# An antibody Fv against ribonuclease P protein component 2

The antibody Fv covered a surface of helix, loop and strand on ribonuclease P protein component 2 from Candidatus Altarchaeota, where tryptophan and aliphatic side chains lay among charged ones. All structures and outcomes described here were computed, and none was confirmed by experiment.

Target sequence: MPKPLLPTLREKNRYIAFEVISDSQFERNELVRGVWAGVLGFLGEQGAGRTSLWAMDWDGSKSTGILRVNRKSVEEVRAAMALIRSVNNKNTVFRVLGVSGTLKSLREKFLNI

Starting design: VH: QVQLQESGPGLVKPSETLSLTCTVSGFSTSDYDWHWVRQAPGKGLEWLGVIILLVLRRYNTPFTSRLTISVDTSKNQFSLKLSSVTAADTAVYYCARGYIDYFDHWGQGTLVTVSS VL: EIVLTQSPDFQSVTPKEKVTITCRASQSVSKYLHWYQQKPDQSPKLLIKHASTLHSGIPSRFSGSGSGTDFTLTINSLEAEDAATYYCQQGFIFPITFGQGTKLEIK

The predicted pose of the binder on its target:
């Protein structure tokens, strides 16, 4: 049985809460792919791969969502999201609401849940 | 009418590379996320990995050193290569179209047997 | 990694009866739990997405419920064609994982 890594040696994740500001409505997959495309365009293939980006949640009624990234990539992903101006040829702005080390804290502080 | 069809050799020798192709019709491989999933005989489903936006690859942990997923947009295909196979890699291999966190279309599956 | 544990592993059921299959996640997956049906010698087919949303073309006798860690698939009036293995799946936390499956047979 392999030994588990020490906590300080494991990849640490961060969760990013965001909202979408647009006159258009979006399906979850359009937004998630828009974020992936923005991160790829800003960081390139290797940079985007290092983020460990994973789309976790989308609430269409509030136009908010949650992303998971590794701790070291938070600022790069935030920057990439801030540069997005359209998704699927519709005007779109992503606003980061906050960042947290746990989903519980993220929801309580930034998503009013 | 989105259809996915796996193709490739049904028999692969141990230590060699398993290669499969999924041909997509009715939808472009440049859209959506494209996955490989396998099922050993009599066993459950095991996710292998995904390719996103033609270039972003995420692989399940046991396969990170052996698995390569790639796309050929001119043929509307994506592929799997799994190196250094053993008998434990004998399975039915499925390609699937991902819709963020679930799979809405599956290929019919192709059995690959790893045997001398 | 999220472990999904289904119950029961196997169930033999009389036609027209109600069947309940459960899926328990080792940690919360929110609503992002999905159900698939795999008939013998066929590929999986999506039944329920996001815990409770019926996929297009799936009969209304299938329903799903739950959130967080505890989820249920229900077949309200079992038909002979429902003999299959049922899998739950999550994609909320990387990597994507499946439950071990629940095999249903018709008596």
């Amino acid at each position: 049985m392999p030994k588990p890594l020490l906590p300080t040696l494991r990849e640490k994740n961060r969760y990013i809460a965001f909202e979408v500001i647009s006159d258009s409505q979006f399906e979850r997959n359009e937004l998630v792919r828009g974020v992936w495309a923005g991160v790829l365009g800003f960081l390139g293939e290797q940079g985007a791969g290092r983020t460990s980006l994973w789309a976790m949640d989308w609430d269409g009624s509030k136009s908010t969502g949650i992303l998971r990234v590794n701790r070291k990539s938070v600022e790069e992903v935030r920057a990439a999201m801030a540069l997005i101006r359209s998704v699927n040829n519709k005007n779109t702005v992503f606003r980061v609401l906050g960042v947290s080390g746990t989903l519980k804290s993220l929801r309580e502080k930034f998503l009013n849940i | 009418q989105v259809q996915l069809q796996e193709s490739g050799p049904g028999l692969v020798k141990p230590s060699e590379t398993l290669s499969l192709t999924c041909t997509v019709s009715g939808f472009s491989t440049s859209d959506y996320d494209w996955h490989w999933v396998r099922q050993a005989p009599g066993k459950g489903l095991e996710w292998l990995g995904v390719i996103i936006l033609l270039v972003l690859r995420r692989y399940n942990t046991p396969f990170t050193s052996r698995l390569t997923i790639s796309v050929d947009t001119s043929k509307n295909q994506f592929s799997l290569k799994l190196s250094s196979v053993t008998a434990a890699d004998t399975a039915v291999y499925y390609c699937a179209r991902g819709y963020i966190d679930y799979f809405d279309h599956w290929g019919q599956g192709t059995l690959v047997t790893v045997s001398s | 990694e999220i472990v999904l544990t289904q119950s029961p592993d196997f169930q033999s059921v009389t036609p027209k009866e109600k069947v309940t299959i459960t899926c328990r996640a080792s940690q919360s997956v929110s609503k992002y739990l999905h159900w698939y049906q795999q008939k013998p010698d066929q590929s999986p087919k999506l039944l329920i997405k996001h815990a409770s949303t019926l996929h297009s073309g799936i009969p209304s006798r299938f329903s799903g419920s739950g959130s967080g860690t505890d989820f249920t698939l229900t077949i309200n009036s079992l038909e002979a064609e429902d003999a299959a293995t049922y899998y739950c799946q999550q994609g909320f936390i990387f990597p994507i994982t499946f439950g071990q499956g629940t095999k249903l047979e018709i008596k």

Residues were numbered sequentially along each chain, with binder residues marked VH or VL. Each design was made from, and compared with, the best one so far, called the working design.

## VH contacts with target Arg33 and Asn29

The predicted affinity conferred by VH Tyr32 to Ser and VH Asp33 to Arg fell far below that of the working design. VH Tyr32 had made a backbone hydrogen bond to target Arg33, and VH Asp33 a salt bridge. The variant could not be placed reliably, plausibly because the charge reversal set one arginine against another.

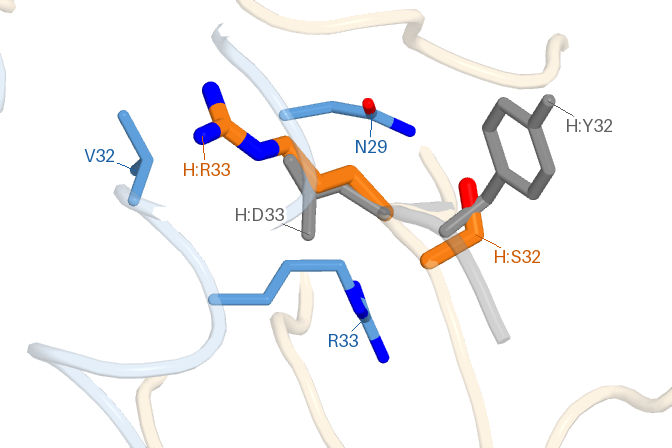
VH Asp33 to Arg and VH Tyr32 to Ser, overlaid on the earlier pose near target Asn29, Val32 and Arg33, with old side chains gray, new ones orange and target residues blue. Each close-up shows one of several predicted models, with close polar atoms joined by dashes; some don't hold up in repeat predictions, and the text doesn't count them.

Modeling suggested that, with VH Asp33 to Gly and VH Tyr99 to Leu, the binder lost much of its affinity. No dependable binding mode emerged. Glycine could not keep the salt bridge to target Arg33, and leucine lacked the hydroxyl of the tyrosine, which had touched and hydrogen-bonded to target Asn29.

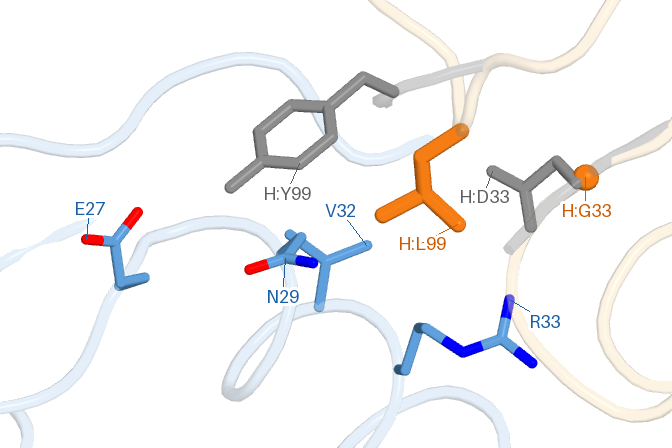
VH Tyr99 to Leu and VH Asp33 to Gly, overlaid on the earlier pose near target Asn29 and Arg33.

## Around target Arg28 and Trp54

With VH Ile100 to Leu and VL Phe94 to Arg, affinity was expected to decrease. The leucine kept contact with target Asn29 and Val32 but lost Arg28. The arginine still lay against target Trp54 and added a hydrogen bond to the backbone of target Ser52, but it came close to target Arg68, which may have repelled it.

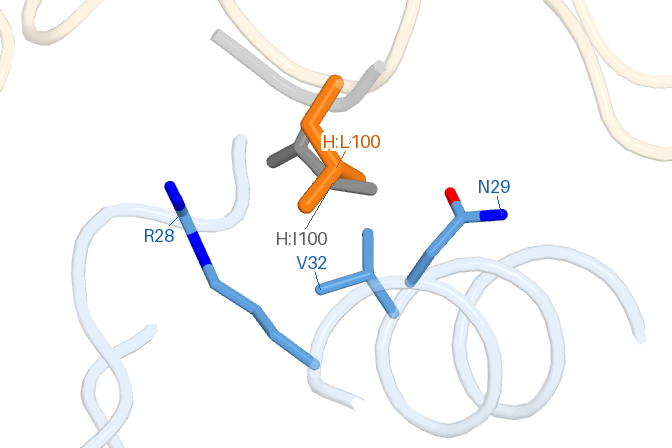
VH Ile100 to Leu, with target Arg28, Asn29 and Val32.

In the model, VH Leu53 to Ile and VH Asp101 to Tyr appeared to leave the binder far worse at binding. The leucine had rested on target Trp36 and Ala37, and the aspartate had paired with target Arg28. The new pose was uncertain, but losing that salt bridge probably contributed.

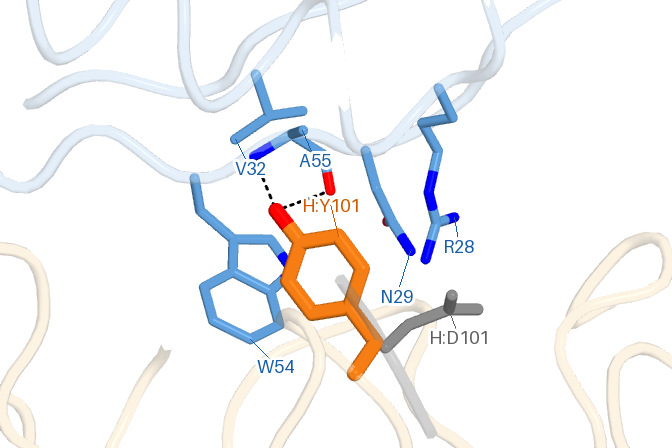
VH Asp101 to Tyr, with target Arg28, Asn29 and Trp54.

The design carrying VH Ser30 to Thr and VL Tyr32 to Phe was predicted to bind about as tightly as the working design, and was not adopted. Threonine preserved the backbone hydrogen bond to target Arg33. Phenylalanine stayed against target Arg28 but gave up hydrogen bonds to target Asp57 and the Trp58 backbone, suggesting that these were dispensable here.

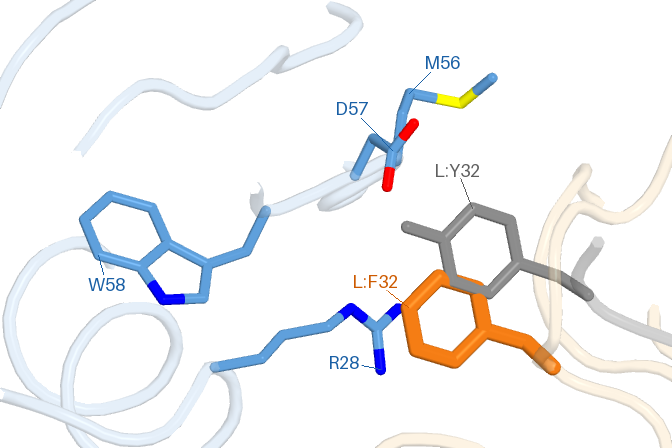
VL Tyr32 to Phe, with target Arg28, Asp57 and Trp58.

## The nonpolar surfaces at target Trp36, Leu40 and Met56

When VH Ile52 to Asn and VL Phe92 to Gln were tried, modeled binding dropped sharply. The isoleucine had contacted target Trp36, and the phenylalanine target Met56 and Leu103. Polar amides presumably suited these nonpolar surfaces poorly, although no reliable structure showed this.

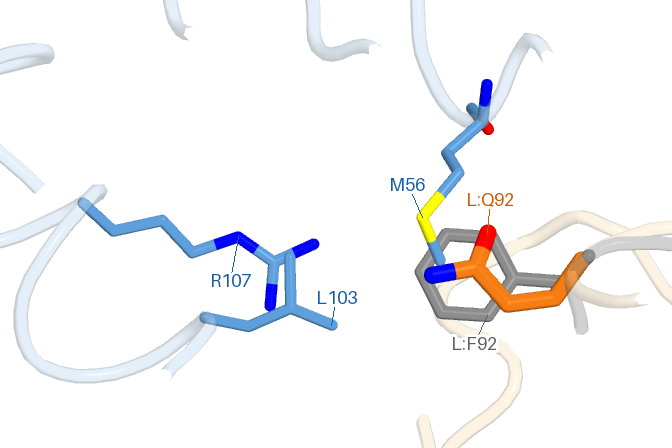
VL Phe92 to Gln, overlaid on the earlier pose near target Met56, Leu103 and Arg107.

The predicted affinity conferred by VH Leu56 to Tyr and VH Ile100 to Val exceeded that of the working design, and both replacements were carried forward. Where leucine had touched target Trp36 and Leu40, tyrosine hydrogen-bonded to their backbones and lay against target Trp36, Ala48 and Leu53. The smaller valine exchanged contact with target Arg28 for Arg33 and Trp36, while VH Asp31 gained a salt bridge to target Arg33. Either replacement could have improved the fit against the helix.

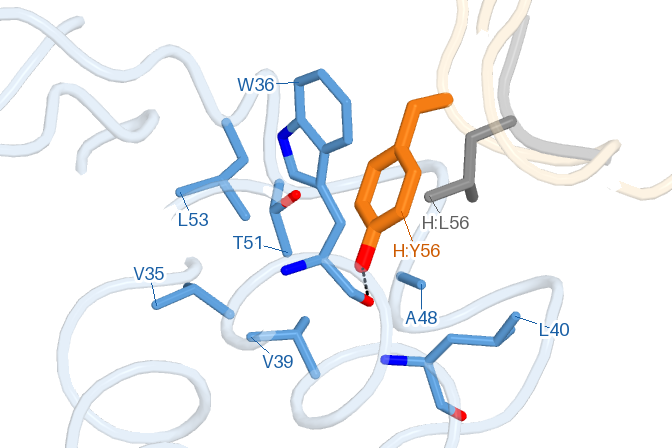
VH Leu56 to Tyr, with target Trp36, Leu40, Ala48 and Leu53.

Modeling suggested that, with VH Leu53 to Trp, VL Phe92 to Pro and VL Phe94 to Met, the binder lost a great deal of affinity. VH Leu53 had contacted target Trp36, VL Phe92 had covered target Met56 and Asp57, and VL Phe94 had only grazed target Trp54 and Arg68. The variant had no trustworthy pose, so crowding by tryptophan and loop distortion by proline remained conjectures.

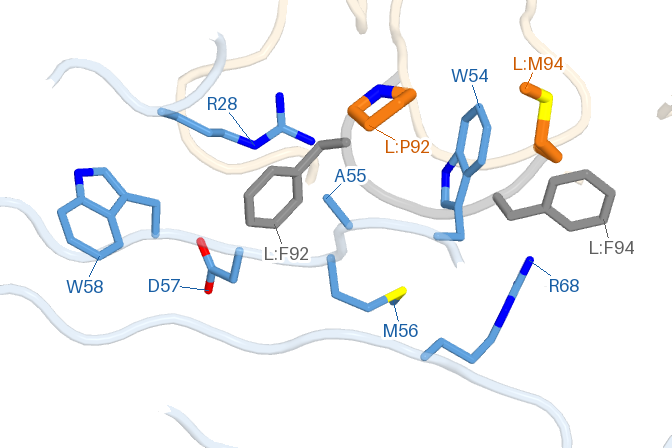
VL Phe92 to Pro and VL Phe94 to Met, with target Trp54, Met56, Asp57 and Arg68.

With VH Val55 to Tyr, VH Tyr99 to Gln and VL Ile96 to Gln, affinity was expected to decrease steeply. The new tyrosine kept valine's contacts with target Leu40 and Glu45 and added a hydrogen bond to the latter. However, VH Gln99 traded packing against target Asn29 and Arg33 for a hydrogen bond to Arg33, and VL Gln96 scarcely reached target Trp54. The lost packing probably outweighed the polar gains.

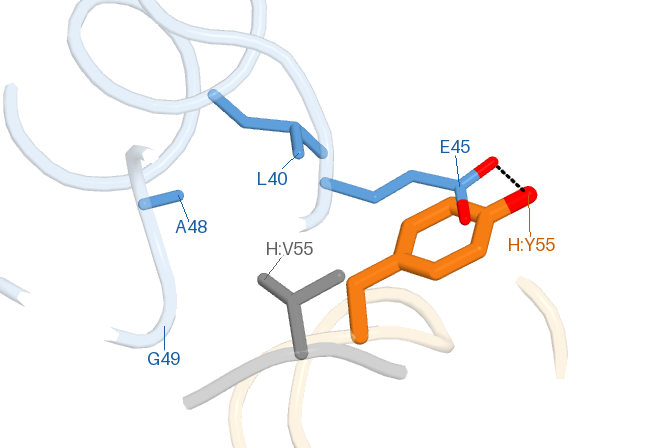
VH Val55 to Tyr, with target Leu40, Glu45 and Ala48.

In the model, VH Tyr56 to Ser and VL Tyr32 to Leu appeared to leave the binder worse at binding. Serine lost the packing and backbone hydrogen bonds around target Trp36, whereas leucine still met target Arg28. Serine may have been too small for its site, although VL Ile96 also lost contact with target Trp54.

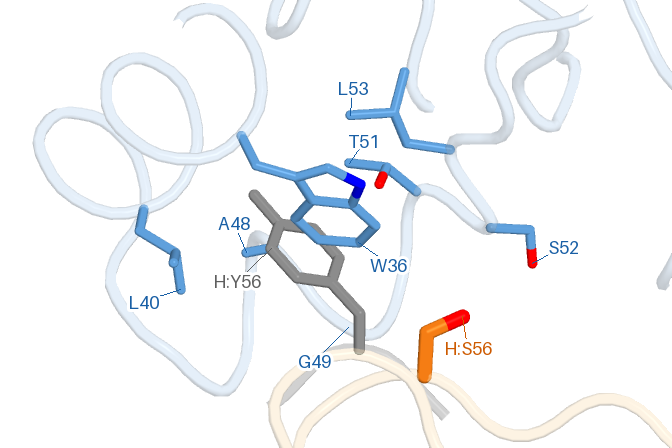
VH Tyr56 to Ser, with target Trp36, Leu40, Ala48 and Gly49.

## Target Arg28, Arg33, Asp57 and their surroundings

When VH Asp101 to Thr, VL Gly91 to Met and VL Phe92 to Tyr were tried, modeled binding fell greatly, and the pose was unresolved. Threonine could not reproduce the salt bridge to target Arg28, a plausible cause. Added bulk beside target Trp54, or a hydroxyl near target Met56, might also have interfered.

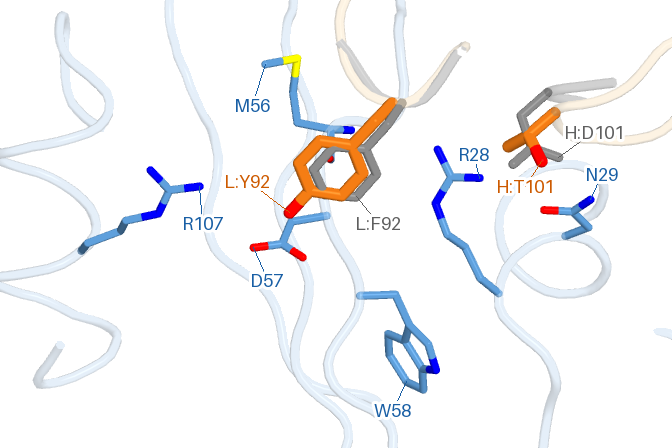
VL Phe92 to Tyr and VH Asp101 to Thr, overlaid on the earlier pose near target Arg28, Asn29, Met56 and Asp57.

The design carrying VH Asp31 to Asn, VH Tyr56 to Leu and VL His50 to Gln was predicted to bind more tightly, and became the working design. The replaced residues did not explain this: asparagine lost the salt bridge to target Arg33, leucine kept only target Ala48, and glutamine, like histidine, merely brushed target Asn29. The benefit may have arisen nearby, where VH Leu53 gained contact with target Ala37 and Leu40, and VH Ser30 recovered its backbone hydrogen bond to target Arg33.

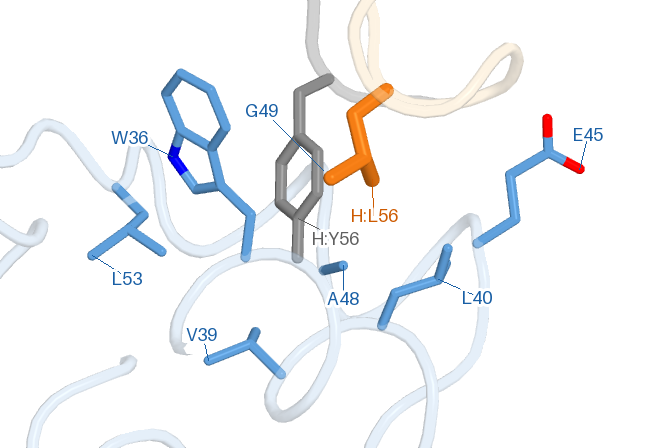
VH Tyr56 to Leu, with target Trp36, Leu40 and Ala48.

The predicted affinity conferred by VH Arg58 to Phe, VL Ser30 to Asp and VL Tyr32 to Arg trailed far behind that of the working design. VH Arg58 had hydrogen-bonded to the backbones of target Ser52 and Leu53, and both VL residues to target Asp57. The variant could not be positioned with confidence, perhaps because it brought an acid toward target Asp57 and an arginine toward target Arg28.

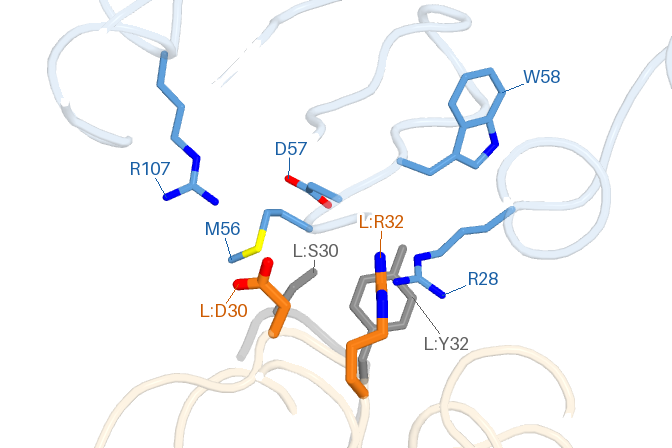
VL Tyr32 to Arg and VL Ser30 to Asp, with target Arg28, Asp57 and Trp58.

## The helix from target Asn29 to Trp36

Modeling suggested that, with VH Ile52 to Val and VH Val100 to Ile, the binder lost affinity. VH Val52 still contacted target Trp36, but VH Ile100 met target Arg28 and Asn29 at the expense of Val32, Arg33 and Trp36. Neighboring VH Tyr99 also lost its backbone hydrogen bond to target Asn29, suggesting that the larger residue seated the loop less well.

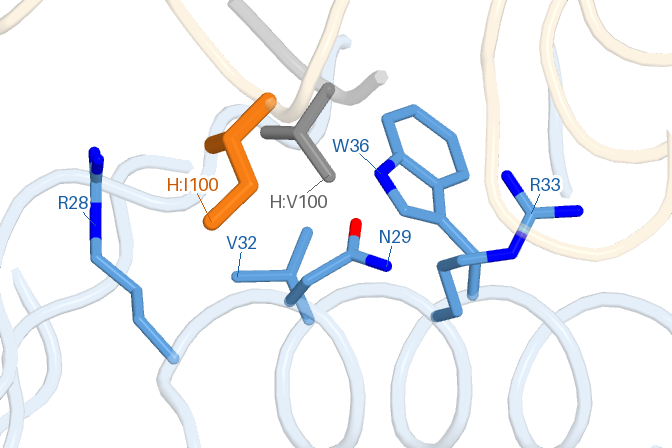
VH Val100 to Ile, with target Arg28, Asn29, Val32, Arg33 and Trp36.

With VH Tyr32 to Arg and VL Gln50 to His, affinity was expected to increase, and both replacements were kept. The arginine made a backbone hydrogen bond to target Arg33, which the tyrosine had by then only skimmed. Histidine remained marginal beside target Arg28 and Asn29, while VH Val50 gained contact with target Trp54. The contacts suggested a small repositioning but did not explain a preference for either side chain.

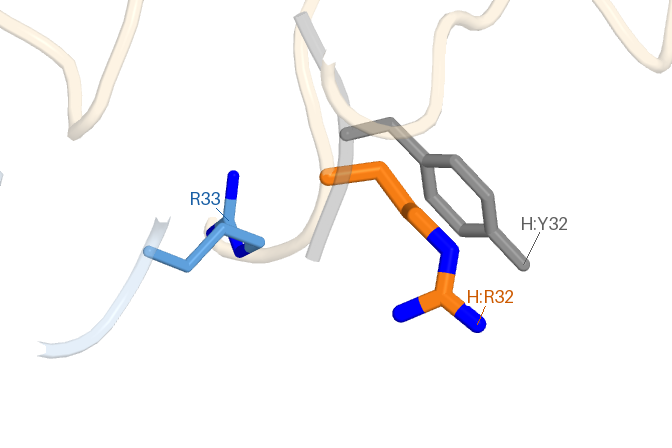
VH Tyr32 to Arg, with target Arg33.

## The interface as a whole

This last design was the best overall, with predicted binding far stronger than that of the starting design. Its net replacements were VH Asp31 to Asn, VH Tyr32 to Arg and VH Ile100 to Val.

Final design: VH: QVQLQESGPGLVKPSETLSLTCTVSGFSTSNRDWHWVRQAPGKGLEWLGVIILLVLRRYNTPFTSRLTISVDTSKNQFSLKLSSVTAADTAVYYCARGYVDYFDHWGQGTLVTVSS VL: EIVLTQSPDFQSVTPKEKVTITCRASQSVSKYLHWYQQKPDQSPKLLIKHASTLHSGIPSRFSGSGSGTDFTLTINSLEAEDAATYYCQQGFIFPITFGQGTKLEIK

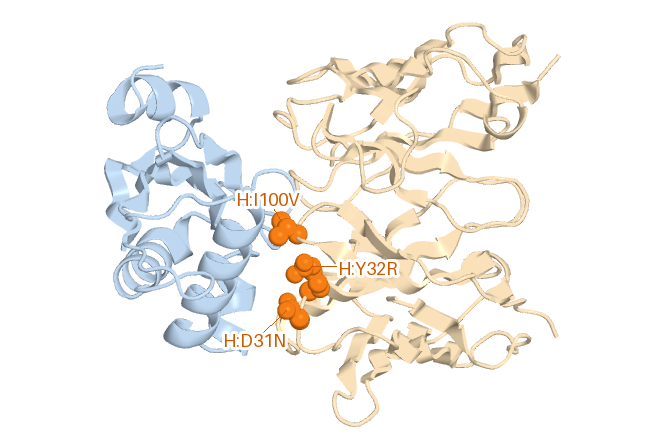
The final complex, with the target pale blue, the binder pale orange and side chains that differ from the start as orange spheres.

Because no replacement was tested alone, preferences at single positions remained inferences. The predictions favored acids at VH 33 and VH 101, paired with target Arg33 and Arg28. Along the target's helical surface they favored aliphatic side chains at VH 52, 53, 55 and 56, tyrosine at VH 99 and a compact valine at VH 100, with tyrosine also accommodated at VH 56. Over the adjoining loop and strand they favored nonpolar VL Phe94 and Ile96 on target Trp54 and VL Phe92 on target Met56, along with an aromatic ring at VL 32 against target Arg28. They disfavored designs that removed either acid, put polar side chains in place of these packing residues, or brought like charges toward target Arg28, Asp57 or Arg68.